Researcher: The target is a YqgE/AlgH family protein from Gammaproteobacteria: MIEQTINNSLLLAHPLGGDDFFSGSVVWIIDHQSSGSMGFILNKPAEISLERLLPKAPAILNQKRVLMGGPVQTDRLFFLTITDLGGRQANVDLAENLQDAIKCALDATATVIPMIGYAGWSAGQLETEIQRDVWLLTQPNLLDLLEQDCEHRYSAAQAGLGFDPLLMAPSRSDYQ

The starting design is a 79-residue minibinder: RTEEELLEEAMDIFLEEVGEPVDEEKIKIYKQYNEDGNLVFLLRVLLKNEDGLFYYQAVAKFDKKGRLFSFNFMVIKLN

Predicted complex (target, then binder):
Amino acid sequence: MIEQTINNSLLLAHPLGGDDFFSGSVVWIIDHQSSGSMGFILNKPAEISLERLLPKAPAILNQKRVLMGGPVQTDRLFFLTITDLGGRQANVDLAENLQDAIKCALDATATVIPMIGYAGWSAGQLETEIQRDVWLLTQPNLLDLLEQDCEHRYSAAQAGLGFDPLLMAPSRSDYQ
Amino acid sequence: RTEEELLEEAMDIFLEEVGEPVDEEKIKIYKQYNEDGNLVFLLRVLLKNEDGLFYYQAVAKFDKKGRLFSFNFMVIKLN
């Protein structure tokens, strides 16, 4: 079958994990390399509107809901761009600047999500956290996920697992 | 049929789908009974080979009669 990469999957914070910044989060990995990874939380709104951050930006952009993308550089604004390629396929990228974000906001095939902060992993860290069940991997259709309100995105991503992680505890099997 | 026998069936299919040698002790196994009373196994392993580092996952579901009716397999290249 077609091999998939981490950039086409979501990380679901294990529901029995600690109470930290990532508790209850769904994270999209936008860039993953041997040197480290960058991602954005998709299900947590920020406390501030884009109009307050960019009062002079065009309405097409500054009326969009801002999400808390992660704990790194929480004073920095990012624009996640999602381009619908047809056939339920999407290209995900970051706008290089405000003008590119505006162009994407005007494009009928694209969606722009303003983000404050990002999630970062050092070399080998994400792989280790996946191995330790800090993150559960799921591959819902991203466009379908983004149609859901933020508060429903964890449940929607969880549906892609095929089981309820709230009802499972990690266990070791004696089957060897 | 016992849960151990059902897990063995799910494990056999998982190992065939992975298609390369794997230390079964490194496979993480989770189980639950869902609301319909079906038994669900989640099988996961991270394997490094010549082509890179790969994440393998399967979700196997058995009905109350012990019949496998769903087996979803996923492979993701991490590096």

Where does it sit?

Modeller: Its four strands cover the target's E127 to Q131 helix, nearby D133 and L137, the N-terminal segment, and a long loop running from G162 onward. The structures are computed, so every binding effect is a prediction, not a measurement. Each step mutates the template, the best binder so far.

Researcher: Does K31F make this binder stickier?

Modeller: No, it is predicted to be about equally sticky, so the template stays. In strand 1, lysine only grazes target M168, while phenylalanine lies against target A169, P170 and S171 and pairs backbones with A169. The added contacts bring no evident gain.

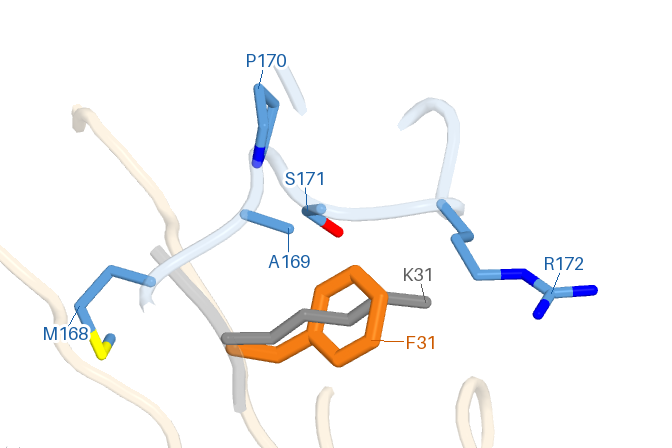
K31F beside target M168 to R172, with the old side chain gray, the new one orange and target residues blue. Only one of the repeated predictions is pictured each time, with dashes for its possible hydrogen bonds; the description keeps to bonds found in a majority of the models.

Researcher: Summarise the binding consequence of L42Y.

Modeller: Enhanced predicted binding, and Y42 joins the template. Both side chains rest on target F163 from strand 2, and binder V75 gains a backbone hydrogen bond with target Q4. An aromatic ring may suit F163 better than leucine does.

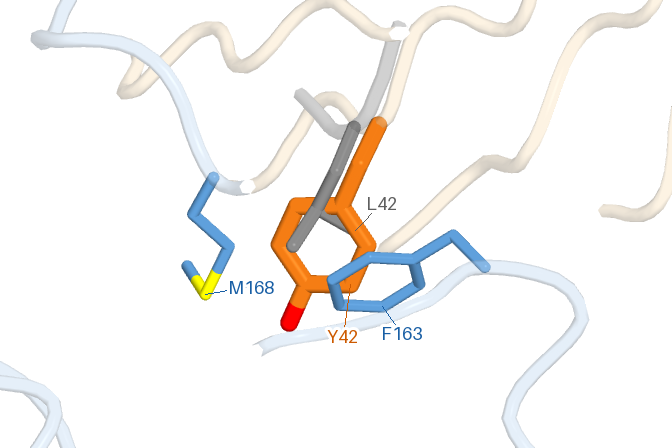
L42Y with target F163 and M168.

Researcher: What consequence do Q32V, F54V and Y55M have together?

Modeller: Predicted binding becomes far weaker, so all are dropped. In the template, strand 1's Q32 touches target F163, D164 and L167 and hydrogen-bonds to the D164 backbone. In strand 3, F54 meets target E3, and Y55 covers target I130 and L137. The variant cannot be placed reliably, so its contacts are unknown, and no single mutation can be blamed.

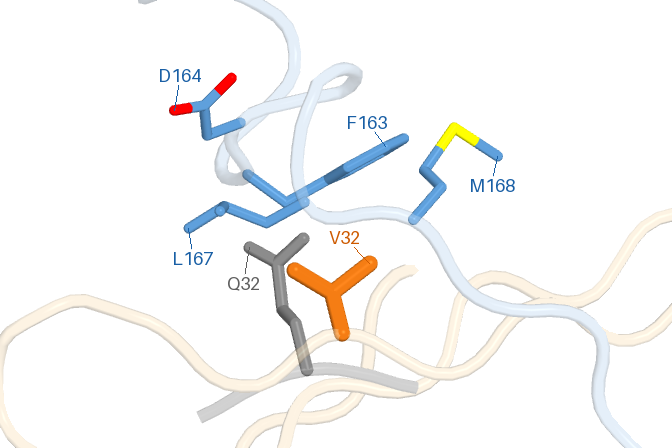
Q32V with target F163, D164, L167 and M168.

Researcher: Is binding diminished with I29A and K31H?

Modeller: No, it is predicted to be enhanced, and both enter the template. The old strand 1 residues only skim the target's long loop. Now A29 pairs backbones with target S171, while H31 pairs with target A169 and also hydrogen-bonds to S171. Alanine may make room for the loop while histidine supplies a compact polar ring, but their shares are not separated.

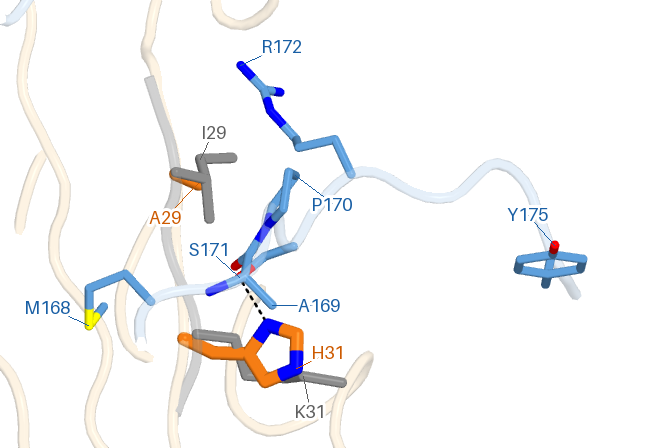
K31H and I29A along target M168 to R172 and Y175.

Researcher: What is the expected affinity change for R44M, V75A and N79Q?

Modeller: None to speak of in the predictions, and the template stands. Strand 2's R44 forms a salt bridge with target D133 and a hydrogen bond to the target's Q131 backbone; methionine makes neither. In strand 4, A75 gives up valine's contact with target M1, and Q79 keeps the hydrogen bond to target E127. A new bond from binder Q57 to the target's L137 backbone may offset the losses.

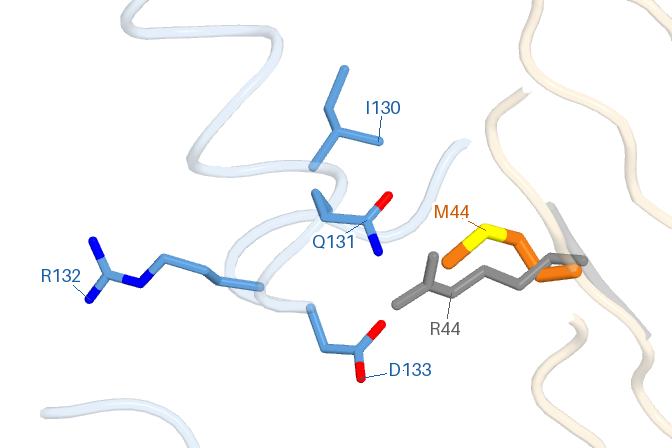
R44M with target I130 to D133.

Researcher: Statement: V75A, L78M and N79Q would impair recognition of the target. True?

Modeller: Not true; recognition is predicted to improve, and all three are carried forward. In strand 4, M78 retains leucine's contacts with target I6, H32 and E127 but loses I130. Q79 still bonds to target E127 and now reaches S34, while A75 leaves target M1. Elsewhere, binder Y42 gains target M168, and binder K28 loses its bonds to target Q131 and D133. Flexible methionine may help the strand settle, though L78M is never tested alone.

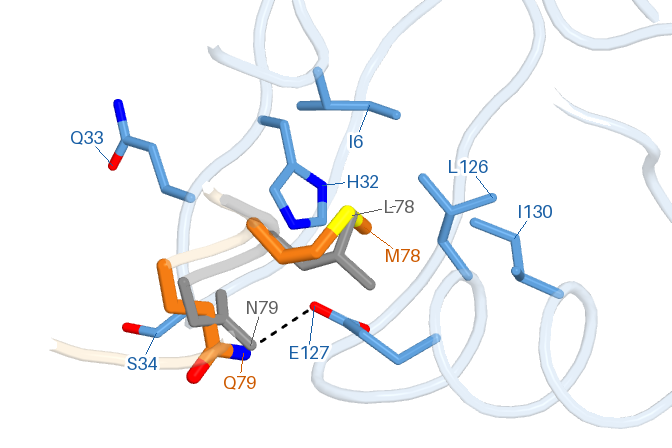
L78M and N79Q among target I6, H32, S34, E127 and I130.

Researcher: Do P21D and R44M make the binder stickier?

Modeller: No, about equally sticky as modelled, and neither is kept. Binder loop position 21 has no lasting target contact either way. M44 again forfeits arginine's bonds to target Q131 and D133, but binder K28 regains its own, which suggests it can stand in.

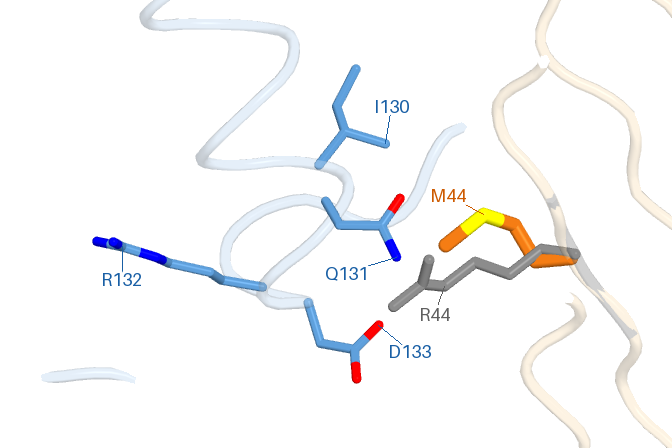
R44M beside target I130, Q131, R132 and D133.

Researcher: Summarise what I27V does to binding.

Modeller: Unaltered predicted binding, so the template keeps isoleucine. Either residue in this binder loop hydrogen-bonds to target R172 through its backbone, which probably explains why trimming the side chain matters little.

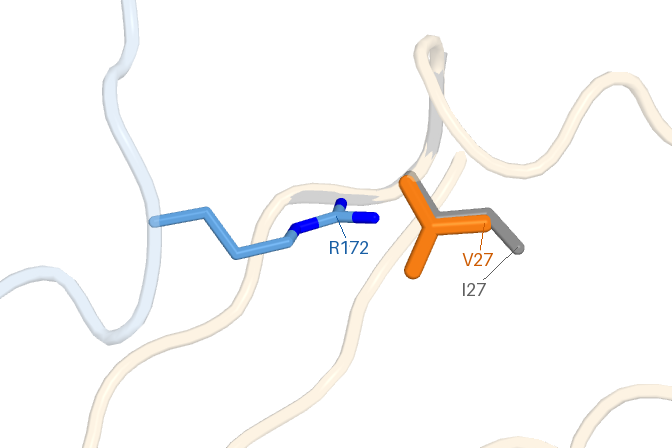
I27V with target R172.

Researcher: What consequence does I76V have?

Modeller: None; computed binding is unchanged, as is the template. In strand 4, valine loses target Q139 but still nestles against T5 and I6, which appears to be enough.

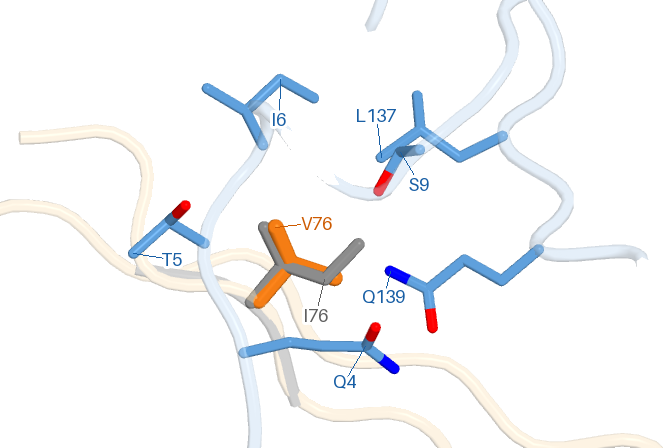
I76V among target T5, I6, L137 and Q139.

Researcher: Is binding diminished in the K61L variant?

Modeller: No, it is predicted to stay about level, and the mutation is not adopted. Strand 3's lysine hydrogen-bonds to the target's G162 backbone, whereas leucine finds no stable partner. That bond seems dispensable, perhaps because water serves about as well.

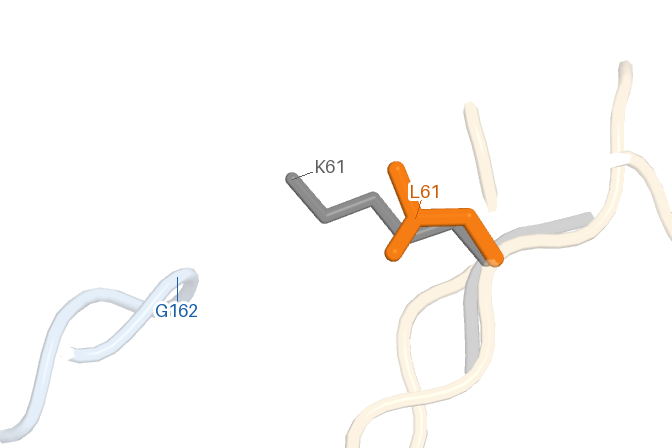
K61L with target G162.

Researcher: What affinity change is expected for I27M, R44S and A75L?

Modeller: A predicted decrease, so the template is retained. M27 loses the backbone bond to target R172, S44 loses arginine's hold on target Q131 and D133, and L75, like alanine, only brushes the target's N-terminus. Binder K28 re-engages target D133, as it does when R44M is tolerated on this template, so the missing arginine salt bridge alone is an unlikely explanation. Serine's small size or either other mutation could contribute.

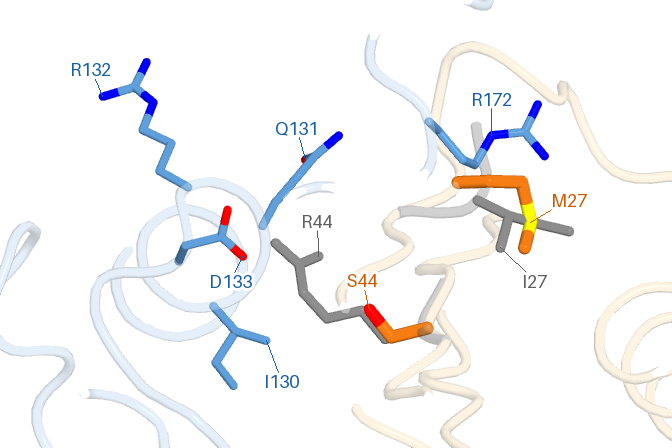
R44S and I27M with target I130 to D133 and R172.

Researcher: Y30F, Q32W and R44H would impair recognition. True?

Modeller: True, modelled recognition is impaired, and none is kept. In strand 1, F30 lacks the hydroxyl that bonds to target D133. W32 touches target F163, L167 and M168 but loses glutamine's bond to the D164 backbone. H44 offers target D133 a hydrogen bond in place of the salt bridge, and binder H31 loses part of its grip on target A169. Extra nonpolar contact may be a poor exchange for these polar bonds, though the mutations cannot be weighed separately.

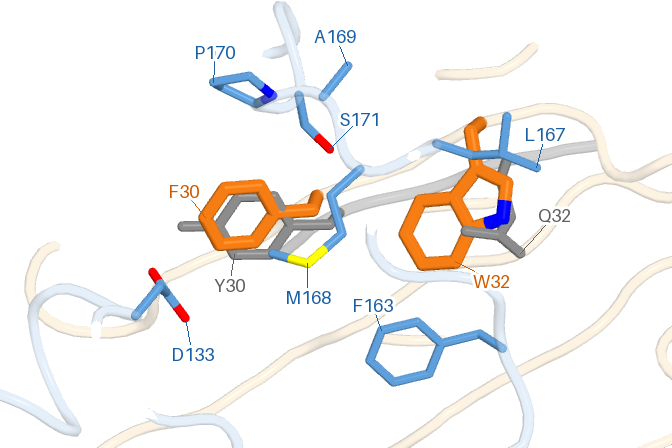
Y30F and Q32W with target D133, F163 and L167 to S171.

Researcher: Do F41Y, L46M and M74N make the binder stickier?

Modeller: No, predicted stickiness is about equal, leaving the template as it is. In strand 2, Y41 presses on target S171, which phenylalanine only grazes, and M46 extends from target E127 to I130 and Q131. In strand 4, N74 surrenders methionine's packing against target L137 and Q139. Gains and losses may cancel.

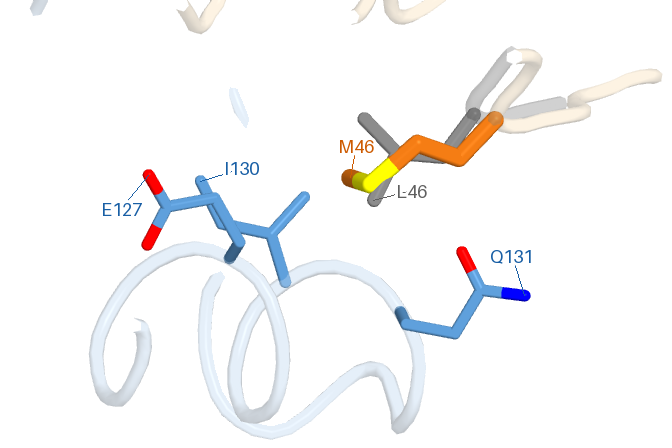
L46M with target E127, I130 and Q131.

Researcher: Summarise the binding consequence of A29R, Y55H and V59L.

Modeller: Reduced predicted binding, so they are discarded. R29 preserves the backbone pairing with target S171, and strand 3's L59 touches target G162 as well as F163. The smaller, more polar H55 scarcely reaches target I130 and L137, which tyrosine covers. Binder L46 and M74 also lose target E127 and L137, respectively. Uncovering that hydrophobic patch is a plausible cause, but Y55H is not isolated.

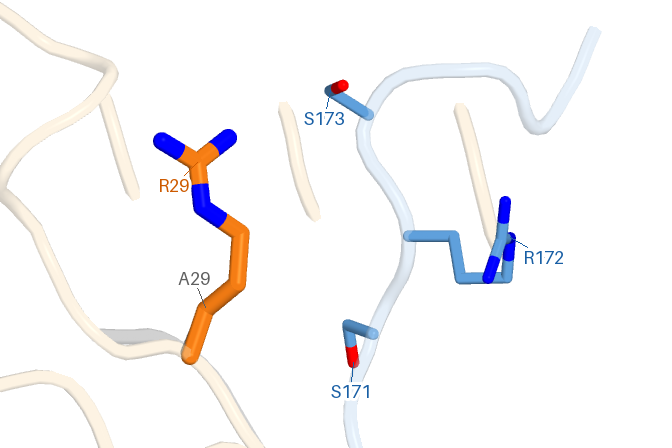
A29R with target S171, R172 and S173.

Researcher: What consequence does F41S have?

Modeller: Binding is predicted to become weaker, so F41 stays. Phenylalanine has only a glancing contact with target S171 and serine has none that lasts, while binder R44 even gains a bond to the target's I130 backbone. These contacts do not explain the loss. The ring may support the binder's own fold, consistent with tyrosine being tolerated in the earlier combination.

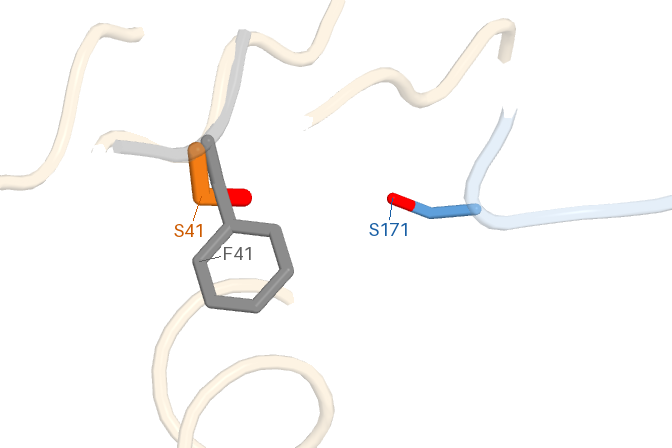
F41S with target S171.

Researcher: Which design is best overall?

Modeller: The one carrying I29A, K31H, L42Y, V75A, L78M and N79Q. It is predicted to bind far better than the start, with a confidently modelled interface: RTEEELLEEAMDIFLEEVGEPVDEEKIKAYHQYNEDGNLVFYLRVLLKNEDGLFYYQAVAKFDKKGRLFSFNFMAIKMQ

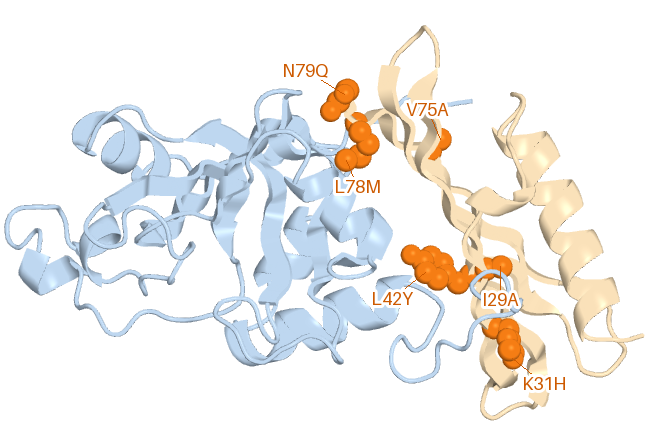
The final complex, with the target pale blue, the binder pale orange and side chains that differ from the start as orange spheres.

Researcher: What does this target want from a binder?

Modeller: The predictions favor backbone pairing with two target segments: binder A29 and H31 with the long loop at S171 and A169, and binder K77 with the N-terminal Q4 and I6. They also favor covering the hydrophobic surface, with an aromatic Y42 on target F163, the only gain traced to a single mutation, and Y55 on target I130 and L137. Binder Y30 and Q32 supply hydrogen bonds to target D133 and the D164 backbone, while R44 or K28 can offer D133 a positive charge. Flexible M78 and polar Q79, favored together with A75, meet target E127.

Binder positions 27 and 76 tolerate valine, and 61 tolerates leucine. The predictions argue against replacing the ring at binder 41 with a small polar residue, however slight its target contact. They also caution against disturbing binder Y30, Q32 or Y55, or combining I27M, R44S and A75L, though that evidence comes only from grouped mutations.